The target is enoyl-CoA hydratase from *Actinomadura madurae*, and the binder is a 77-residue minibinder.

Target sequence: MSNWTCGRDGRVAWLSFDRPPDDQVRFDDLVDLRGALTALAPDEDVSVVVLGSARPGGFIGHADRGEIKAMREGGPGRLEEWLTTLLAIEDLPQPVVAAVRGPARGGGCEIALACTFRIAGPQASFCQLEIDRGAMPGAGATQRLPRLIGAGRAAHMIMTGRAVGAAEAQAMGLVDAVIEGPDVAAGMARWAGELASKPRASLVGVKRALLAAQRLPMAEGLRLEQRLFHEVLTAKGERA

Starting binder sequence: SALELYDQMVEAVKNKDFEKAFKLLDEMAKFPKPKYKDKMAKLKFLLELLAQWAERANKNEPGAFAKYKKTYKKFLN

Predicted structure:
């Protein structure tokens, strides 16, 4: 049995991580996540995927301390599982929402950075603490964080290890919404449900075009946008 | 072989013997080829969903059997 559970709420698929005691992520958990994403990608009934923790007030944790220790003492292990999985989050046709109700640290923060959106509860925080252990982010924070918040703010977070709370994260563009109120989980479900009420073909097309903006020269990205525009315009189904 | 284990796993799912199906999937994982790793992870996810929907259908949850059938179709593809 994997440490992921899948719930459905209309057109939203919820992937909830649960690995006691503190949701540290092993390589096999990343492989299992790719399995879930591979199964969900062609699912026409799923418009949005949400990633989060099964634990109230949590998020997906940092890399397993034992696996990191083994890499310090031996070879690189299975580090490629982090790269491959976070690319799979980006490459998923559907938008992926990180539902961050608590601390997102190290690899957990990097998983959130690979998502299309980050929505936060009031107790959420974000940090890259690797520098305090004589290391650096290994799963994309040096690449994705500056694209979201600019190079200076990214360097400040990564080189000092400082934590950024929900309000500051929203102000700097790291978080797209802060969900207030007495039932944060219900508020996050409403936010994801509203996103999923949009036509699936439009969501998928826009995500692909936005991803291309990070990866392609301007003229190539604009040509891809025109092709995607026509594909979305002629797609059947959810327009009605 | 991995193909023989796959066929046995599919038969176990047909009989709703999910405990056997998971054991067979674990045996299949002992024959790893890098390009099939993601397919094996997909099968594991779908098998977990099948077991979940079968249990909910046994409890007469509305719509659970329809979701079981959809998931089974994906599992076979």
């Amino acid at each position: 049995m994997s440490n992921w559970t899948c719930g459905r709420d209309g057109r939203v698929a919820w992937l909830s991580f649960d690995r006691p005691p503190d949701d540290q992520v092993r390589f096999d958990d990343l492989v299992d996540l790719r399995g879930a994403l591979t199964a969900l990608a062609p699912d026409e009934d799923v418009s949005v995927v949400v990633l989060g923790s099964a634990r109230p007030g949590g998020f997906i944790g940092h890399a397993d301390r034992g696996e990191i220790k083994a890499m310090r003492e031996g070879g690189p292990g299975r580090l490629e599982e982090w790269l491959t999985t976070l690319l799979a989050i980006e490459d998923l046709p559907q938008p992926v929402v990180a539902a961050v109700r608590g601390p997102a640290r190290g690899g957990g923060c990097e998983i959130a950075l690979a998502c299309t959106f980050r929505i936060a509860g009031p107790q959420a925080s974000f940090c890259q603490l690797e520098i305090d252990r004589g290391a650096m982010p290994g799963a994309g924070a040096t690449q994705r964080l500056p694209r979201l918040i600019g190079a200076g703010r990214a360097a400040h977070m990564i080189m000092t290890g400082r934590a950024v709370g929900a309000a500051e994260a929203q102000a700097m563009g790291l978080v797209d919404a802060v969900i207030e109120g007495p039932d944060v989980a219900a508020g996050m479900a409403r936010w994801a449900g509203e996103l999923a009420s949009k036509p699936r073909a439009s969501l998928v097309g826009v995500k692909r075009a936005l991803l291309a903006a990070q990866r392609l020269p301007m003229a190539e990205g604009l040509r891809l946008e025109q092709r995607l525009f026509h594909e979305v315009l002629t797609a059947k189904g959810e327009r009605a | 072989s991995a193909l023989e284990l796959y066929d046995q796993m599919v038969e176990a799912v047909k009989n709703k013997d999910f405990e056997k199906a998971f054991k067979l999937l674990d045996e299949m994982a002992k024959f790893p080829k890098p390009k099939y790793k993601d397919k094996m992870a997909k099968l594991k996810f779908l098998l977990e969903l099948l077991a979940q929907w079968a249990e909910r259908a046994n409890k007469n949850e509305p719509g659970a059997f329809a979701k079981y059938k959809k998931t089974y179709k994906k599992f076979l593809n």

The structures here are computed, and so is every verdict on binding, which rests on scores of those predicted interfaces rather than on any measurement.

## Mutant 1: positions 15, 45, 53 and 74

Problem: The first mutant makes four swaps in the binder: N to K at position 15 in helix 1, F to K at position 45 and W to F at position 53 in helix 3, and K to E at position 74 in helix 4. Can the interface absorb these changes of charge and shape?

Solution: Predicted affinity decreases sharply, and the starting design stays the current lead. There, F45 packs against the target's C6, L15, A36 and A39, while K74 forms a salt bridge with the target's D43. N15 and W53 have no steady contact. The mutant's predicted complex is too uncertain to read new contacts. A likely factor is lysine's charge at 45, a poor match for a largely greasy patch, though four swaps came together.

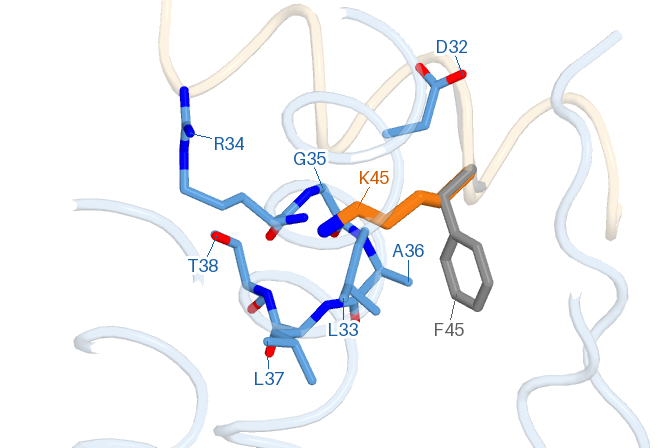
Close-up of F to K at position 45, laid onto the earlier design's pose, with the old side chain in gray, the new one in orange and the target's D32, R34, A36 and T38 among the residues in blue. Dashes in these pictures mark polar contacts in a single prediction; the text goes by what most predictions agree on, which may be fewer bonds.

## Mutant 2: positions 38 and 45

Problem: Two helix 3 swaps are paired: D to E at position 38, which keeps the negative charge on a longer side chain, and F to K at position 45. Does the pair hold the interface together?

Solution: This mutant is predicted to bind far worse, so the current lead is unchanged. In the lead, D38 pairs with the target's R34, and F45 covers C6, L15, A36 and A39. Neither new side chain has a dependable placement. Since D to E preserves the charge, the lysine at 45 is the likelier culprit, but the pair doesn't prove it.

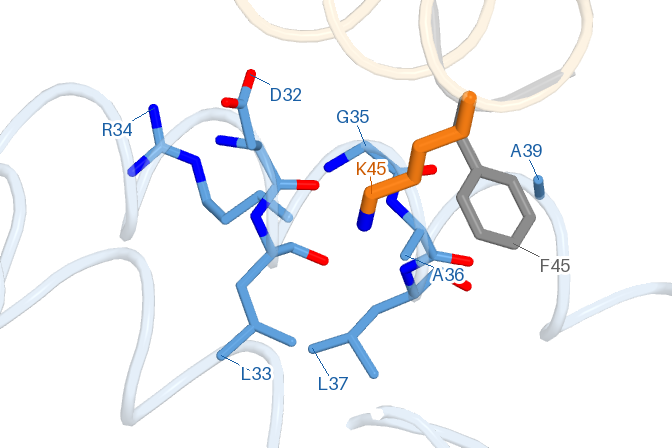
Close-up of F to K at position 45, laid onto the earlier design's pose, with the target's R34, A36 and A39 among the residues drawn.

## Mutant 3: positions 38, 48, 52 and 58

Problem: Four swaps fall along helix 3: D to E at position 38, E to S at position 48, Q to N at position 52 and N to A at position 58. Three of them shorten a side chain. What does that do?

Solution: It underperforms in silico by a wide margin, and the lead stands. E48 had packed against the target's M1 and S2 and hydrogen-bonded to S2, including its backbone. D38 held R34, Q52 only grazed C6, and N58 had no steady contact. The new complex can't be placed with confidence. Serine is probably too short to replace what E48 does, though the other swaps may contribute.

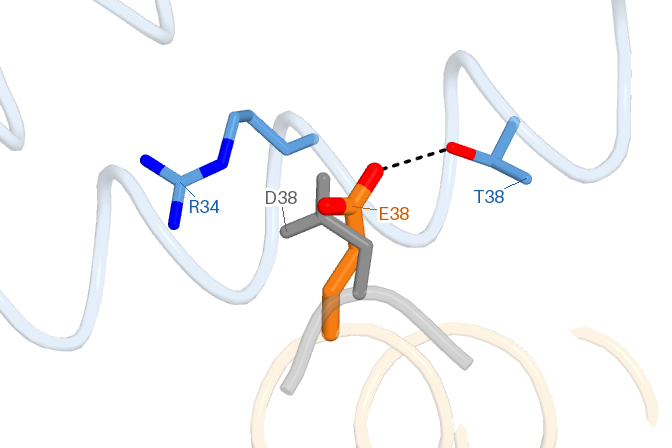
Close-up of D to E at position 38, with the target's R34 and T38.

## Mutant 4: positions 49 and 70

Problem: Here L becomes F at position 49 in helix 3, and K becomes F at position 70 in helix 4. Do two added aromatic rings help?

Solution: The mutant ranks far worse, and the current lead remains. L49 makes only a marginal contact with the target's C6, whereas K70 forms a salt bridge with D45. The prediction offers no trustworthy view of either ring. Phenylalanine carries no charge, so losing the pairing with D45 is a plausible cost; the effect of the larger side chain at 49 can't be separated from it.

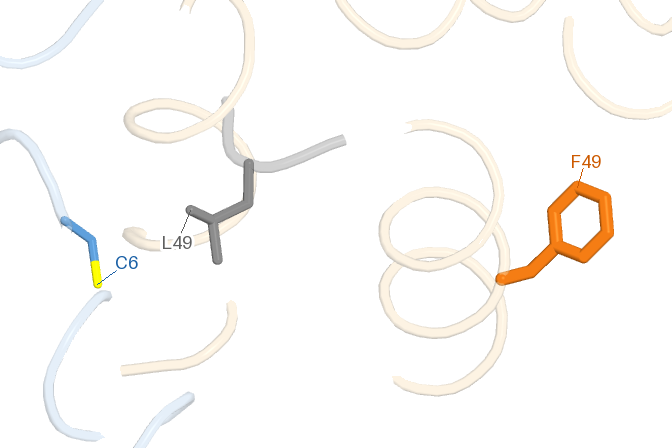
Close-up of L to F at position 49, laid onto the earlier design's pose, with the target's C6.

## Mutant 5: positions 44 and 52

Problem: This mutant carries K to G at position 44 and Q to K at position 52, both in helix 3. One swap removes a charged side chain and the other adds one. Is that an even trade?

Solution: Predicted affinity decreases by a large amount, leaving the lead in place. K44 had packed on the target's S2 and D32 and formed a salt bridge with D32; Q52 barely met C6. With no reliable pose, the new contacts stay unknown. Glycine has no side chain to offer D32, which likely hurts, but K52 may matter too.

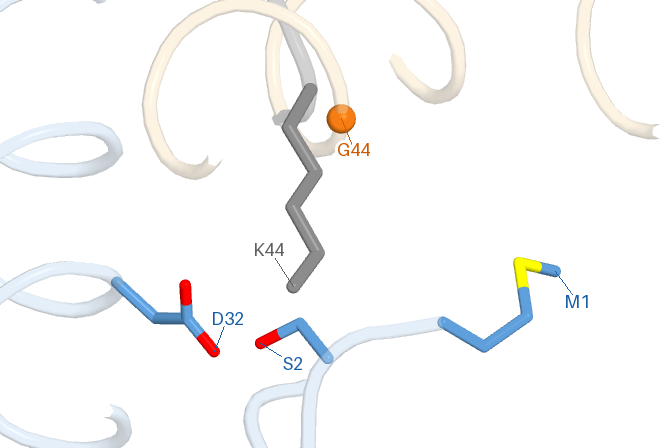
Close-up of K to G at position 44, with the target's M1, S2 and D32.

## Mutant 6: positions 41 and 70

Problem: A becomes M at position 41 in helix 3, and K becomes L at position 70 in helix 4. Can extra greasy bulk improve the fit?

Solution: No: the mutant is predicted to bind far worse, and the lead doesn't change. Small A41 had packed on the target's V31, while K70 paired with D45. Neither replacement is positioned confidently. Leucine can't supply the charge that K70 offers D45, a probable loss, although the bulkier methionine could also be at fault.

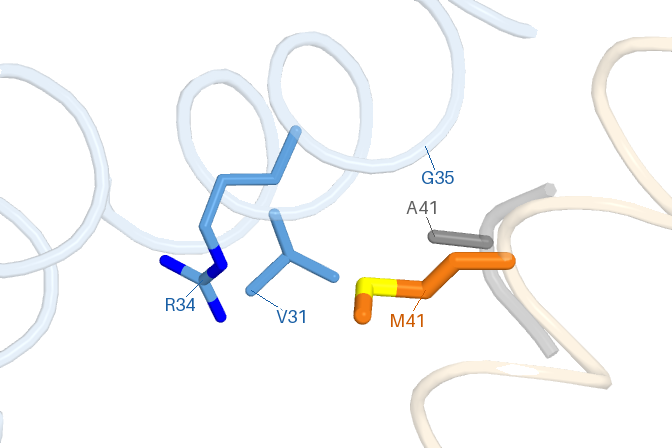
Close-up of A to M at position 41, with the target's V31, R34 and G35.

## Mutant 7: positions 29 and 74

Problem: The swaps are A to S at position 29 in helix 2 and K to M at position 74 in helix 4. The second gives up a positive charge for a flexible, greasy side chain. Does the binder miss the charge?

Solution: Apparently not: this mutant outperforms the lead in silico and replaces it, carrying S29 and M74 forward. K74 loses its salt bridge with the target's D43, and M74 only brushes A39. Position 29 makes no steady contact before or after. Meanwhile K70 picks up a salt bridge with D43, which may cover for the charge lost at 74.

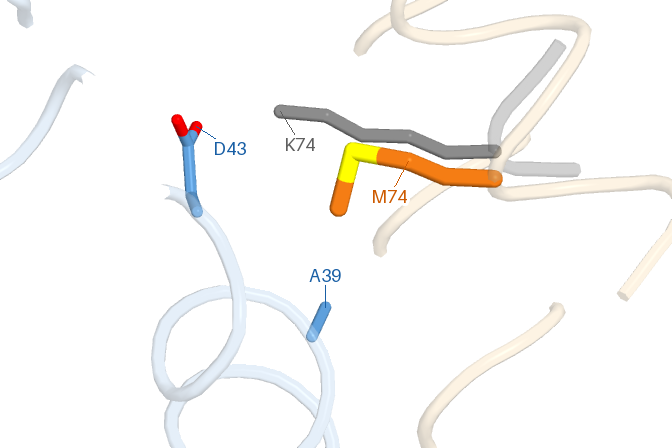
Close-up of K to M at position 74, with the target's A39 and D43.

## Mutant 8: positions 2, 22, 42 and 48

Problem: Four swaps arrive together: A to I at position 2 in helix 1, F to W at position 22 in helix 2, and K to Q at position 42 and E to Q at position 48 in helix 3. Two charges become neutral amides. Is that a loss?

Solution: The mutant is predicted to bind better and becomes the current lead, with all four swaps kept. Q48 leaves M1 and S2, packs on the target's T5 and hydrogen-bonds to the backbone of W4 and C6. Q52 and R56 gain hydrogen bonds to the backbone of C6 and R8, and W53 now packs on R8. W22 still packs on M1, Q42 keeps a lighter touch on T38 and A39, and I2 has no steady contact. K44 packs less on D32, and K70 loses D43. Glutamine's neutral, polar side chain plausibly suits exposed backbone, but credit can't be divided among the four.

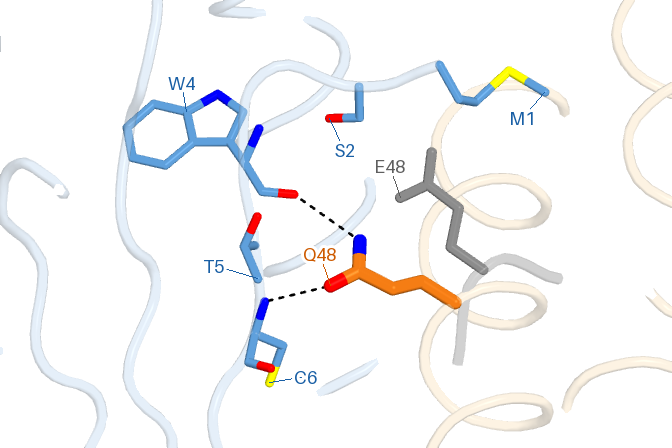
Close-up of E to Q at position 48, with the target's M1, S2, W4, T5 and C6.

## Mutant 9: positions 46 and 52

Problem: L becomes M at position 46 and Q becomes N at position 52, both in helix 3. These are conservative swaps. Are they interchangeable with the originals?

Solution: The mutant ranks worse, and the lead is retained. M46 still packs on the target's A39, just as L46 does. N52, however, loses the hydrogen bond to C6's backbone and barely meets that residue. Asparagine is shorter than glutamine, which may explain the lost bond. Q42 gains packing on T38, while M74 loses its packing on A39.

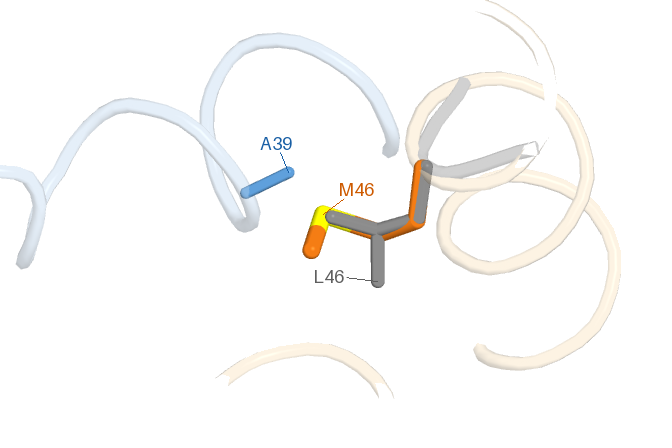
Close-up of L to M at position 46, with the target's A39.

## Mutant 10: positions 38 and 45

Problem: Helix 3 takes D to V at position 38 and F to Y at position 45. One swap discards a charge, and the other adds a hydroxyl to an aromatic ring. Where does the balance fall?

Solution: The pair is predicted to boost binding, so V38 and Y45 join the current lead. Y45 keeps F45's packing on the target's C6, L15, A36, A39 and L40 and adds a hydrogen bond to R8. V38 gives up the salt bridge with R34 but still packs on it. K37 trades E81 for a salt bridge with D28 and leaves V31, while A41 gains D32 and Q42 gains G35. Tyrosine's mix of ring and hydroxyl offers a reasonable explanation, though neither swap is tested alone.

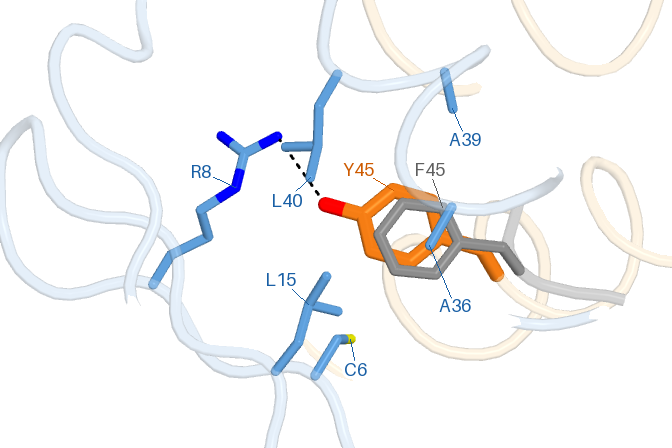
Close-up of F to Y at position 45, with the target's C6, R8, L15, A36, A39 and L40.

## Mutant 11: positions 48 and 56

Problem: Q becomes F at position 48, and R becomes E at position 56, both in helix 3. Can a ring and a reversed charge do the work of the residues they replace?

Solution: This mutant underperforms in silico by a large margin, so the lead stays. Q48 had packed on the target's T5 and C6 and hydrogen-bonded to the backbone of W4 and C6; R56 had hydrogen-bonded to the backbone of R8. The new pose is too uncertain to interpret. Phenylalanine's side chain can't make hydrogen bonds like glutamine's, a likely part of the loss alongside the change at 56.

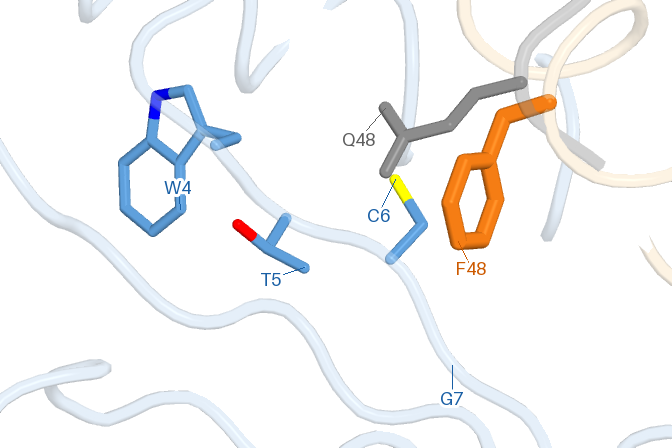
Close-up of Q to F at position 48, with the target's W4, T5, C6 and G7.

## Mutant 12: positions 42 and 67

Problem: Two tyrosines go in: Q to Y at position 42 in helix 3 and K to Y at position 67 in helix 4. Does more aromatic surface mean a better interface?

Solution: Predicted affinity decreases markedly, and the lead is untouched. Yet Y42 keeps the target's G35 and A39 and adds T38, while Y67 packs on D45, which K67 had only grazed. The visible losses are elsewhere: L46 leaves A39, and Q48 leaves T5. These contacts don't fully explain so large a drop.

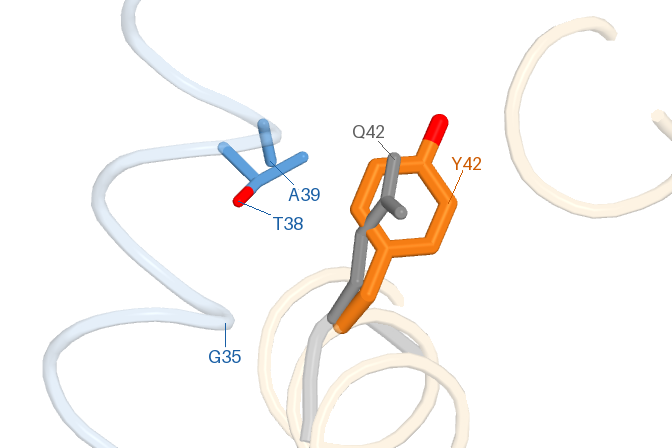
Close-up of Q to Y at position 42, with the target's G35, T38 and A39.

## Mutant 13: positions 41 and 45

Problem: A becomes Q at position 41, and Y returns to F at position 45. How much depends on a small residue and a single hydroxyl?

Solution: The mutant is predicted to bind far worse, and the current lead holds. A41 had packed on the target's V31 and D32. Y45 had packed on C6, L15, A36, A39 and L40 and hydrogen-bonded to R8. No confident arrangement replaces them. Glutamine's greater size at 41 is one plausible problem, but the lost hydroxyl at 45 can't be excluded.

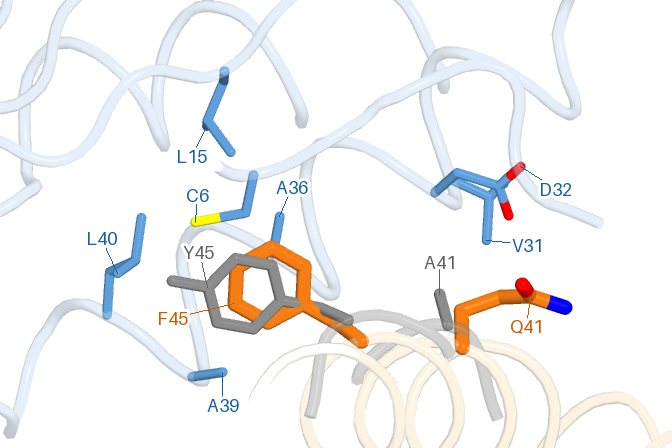
Close-up of Y to F at position 45 and A to Q at position 41, with the target's V31, D32, A36 and A39 among the residues drawn.

## Mutant 14: positions 42 and 52

Problem: Both glutamines in this pair turn greasy: Q to I at position 42 and Q to L at position 52. Does the interface need their polarity?

Solution: Predicted affinity is essentially unchanged, so the current lead is kept. I42 holds the target's G35 but exchanges A39 for T38. L52 gives up its packing and backbone hydrogen bond at C6 and packs on G7 instead. Q48 loses T5, and L49 loses C6. New greasy contact may offset the lost polar contact, leaving little net difference.

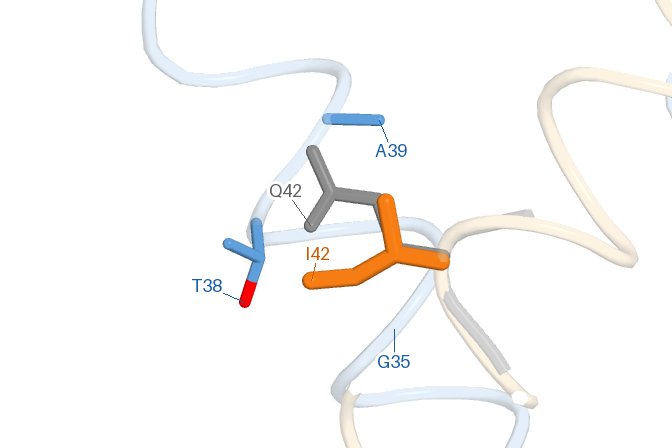
Close-up of Q to I at position 42, with the target's G35, T38 and A39.

## Mutant 15: positions 45 and 52

Problem: Y goes back to F at position 45, while Q becomes Y at position 52. In effect, a hydroxyl moves from one place on helix 3 to another. Does it matter where it sits?

Solution: The mutant ranks worse, and the lead survives. F45 keeps all of Y45's packing but loses the hydrogen bond to the target's R8. Y52 packs on G7 and R8 and hydrogen-bonds to R8's backbone, abandoning C6. Q48 and L49 also lose C6, L49 leaves R8, and K67 now sits near R8's like charge. The missing hydroxyl at 45 probably contributes, though Y52 changes much else.

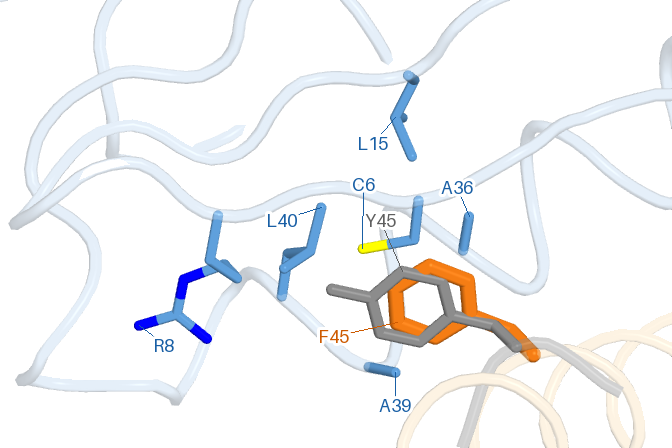
Close-up of Y to F at position 45, with the target's C6, R8, L15, A36, A39 and L40.

## Mutant 16: positions 37 and 53

Problem: K becomes P at position 37 and W becomes F at position 53, both in helix 3. Can the helix do without that lysine and the larger ring?

Solution: The swaps are predicted to diminish binding, and the lead stays put. K37 had formed a salt bridge with the target's D28, despite lying near the like charge of R78; P37 barely reaches V31. F53 still packs on R8, as W53 does. The uncharged proline can't pair with D28, a likely cost, while the smaller ring at 53 may add to it.

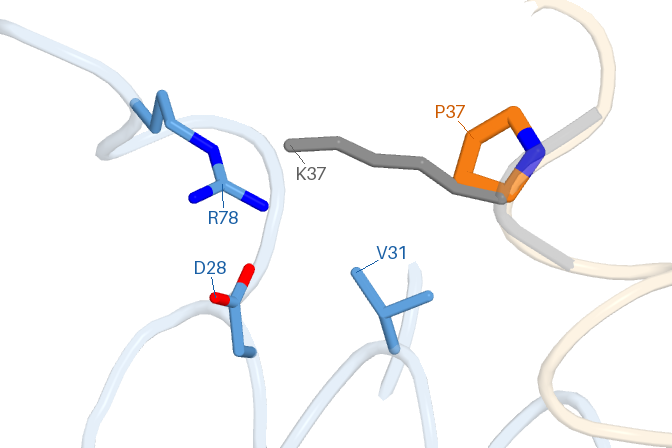
Close-up of K to P at position 37, with the target's D28, V31 and R78.

## Mutant 17: positions 38 and 48

Problem: V becomes L at position 38, and Q becomes Y at position 48. Both new side chains are bigger. Is there something to gain from the size?

Solution: The mutant underperforms the lead in silico, which therefore remains. L38 packs on the target's R34 just as V38 does. Y48 keeps T5 and C6 but loses the hydrogen bonds to the backbone of W4 and C6. Q42 also leaves A39, and both L49 and Q52 lose packing on C6. The missing backbone hydrogen bonds are a sensible suspect, not a proven cause.

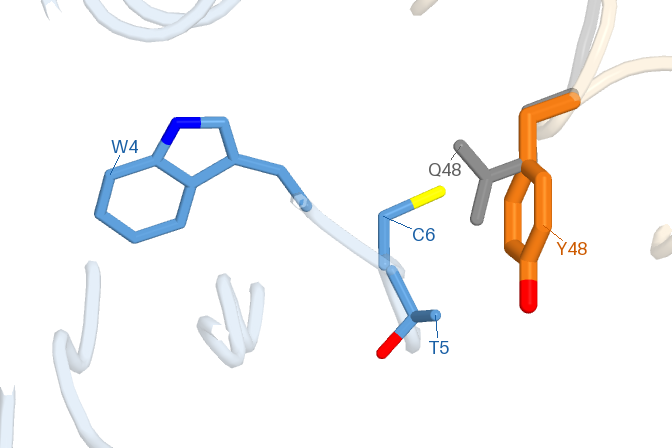
Close-up of Q to Y at position 48, with the target's W4, T5 and C6.

## Mutant 18: positions 44, 45, 46 and 67

Problem: Four swaps come at once: K to G at position 44, Y to I at position 45 and L to F at position 46 in helix 3, and K to N at position 67 in helix 4. Can a reshuffled surface compensate for what it gives up?

Solution: Predicted affinity drops heavily, and the lead is not replaced. G44 loses the salt bridge with the target's D32. I45 keeps C6, A36 and A39 but loses L15, L40 and the hydrogen bond to R8. F46 still packs on A39, N67 packs on D45, and M74 gains P42 and D43. A41 loses V31, and Q48 loses T5 and C6. Losing lysine's charge and tyrosine's hydroxyl together is a likely burden, though their shares are unknown.

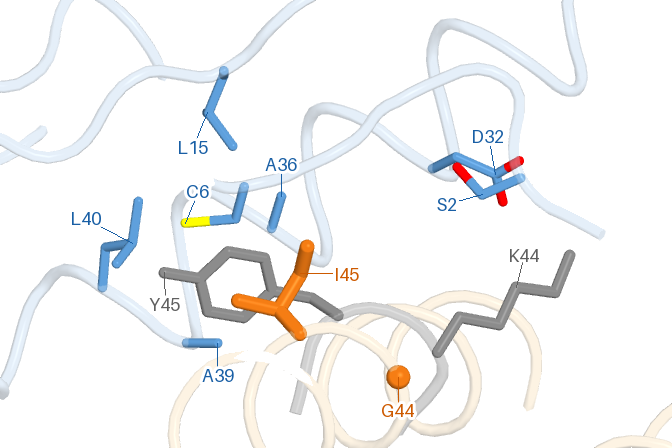
Close-up of Y to I at position 45 and K to G at position 44, with the target's S2, C6, D32, A36 and A39 among the residues drawn.

## The overall best

The best design is the lead set by mutant 10, predicted to bind far better than the start. It carries I2, W22, S29, V38, Q42, Y45, Q48 and M74.

Final binder sequence: SILELYDQMVEAVKNKDFEKAWKLLDEMSKFPKPKYKVKMAQLKYLLQLLAQWAERANKNEPGAFAKYKKTYKMFLN

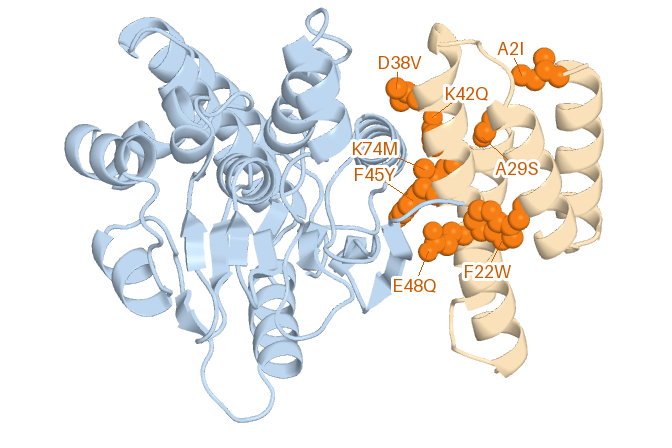
The whole final complex, with the target in pale blue, the binder in pale orange and the side chains that differ from the start as orange spheres.

## What this target wants from a binder

The predictions favor a binder whose helix 3 carries most of the interface. At its center, position 45 wants an aromatic ring for the target's C6, L15, A36 and A39, preferably tyrosine, whose hydroxyl also meets R8. Lysine and isoleucine there appear only in mutants that rank far worse.

Nearby, position 48 favors glutamine, which reaches the backbone of W4 and C6; serine, phenylalanine and tyrosine all come with losses. Position 52 is more forgiving: glutamine looks good, but leucine appears in a mutant that ranks level. Position 42 likewise accepts glutamine or isoleucine, while tyrosine accompanies a steep drop. Position 41 seems to want small alanine, since both larger replacements coincide with large losses.

Around this core, the predictions favor lysines facing acidic target residues: K37 with D28, K44 with D32 and K70 with D45. Charge isn't needed everywhere, though, as valine at 38 and methionine at 74 both sit in improved designs. R56, which meets R8's backbone, and W53, which packs on R8, also look worth keeping.

What to avoid, then, is charge in the greasy patch, bulk at 41 and the removal of well-paired lysines. Because every mutant combines swaps, these remain leanings to test one change at a time.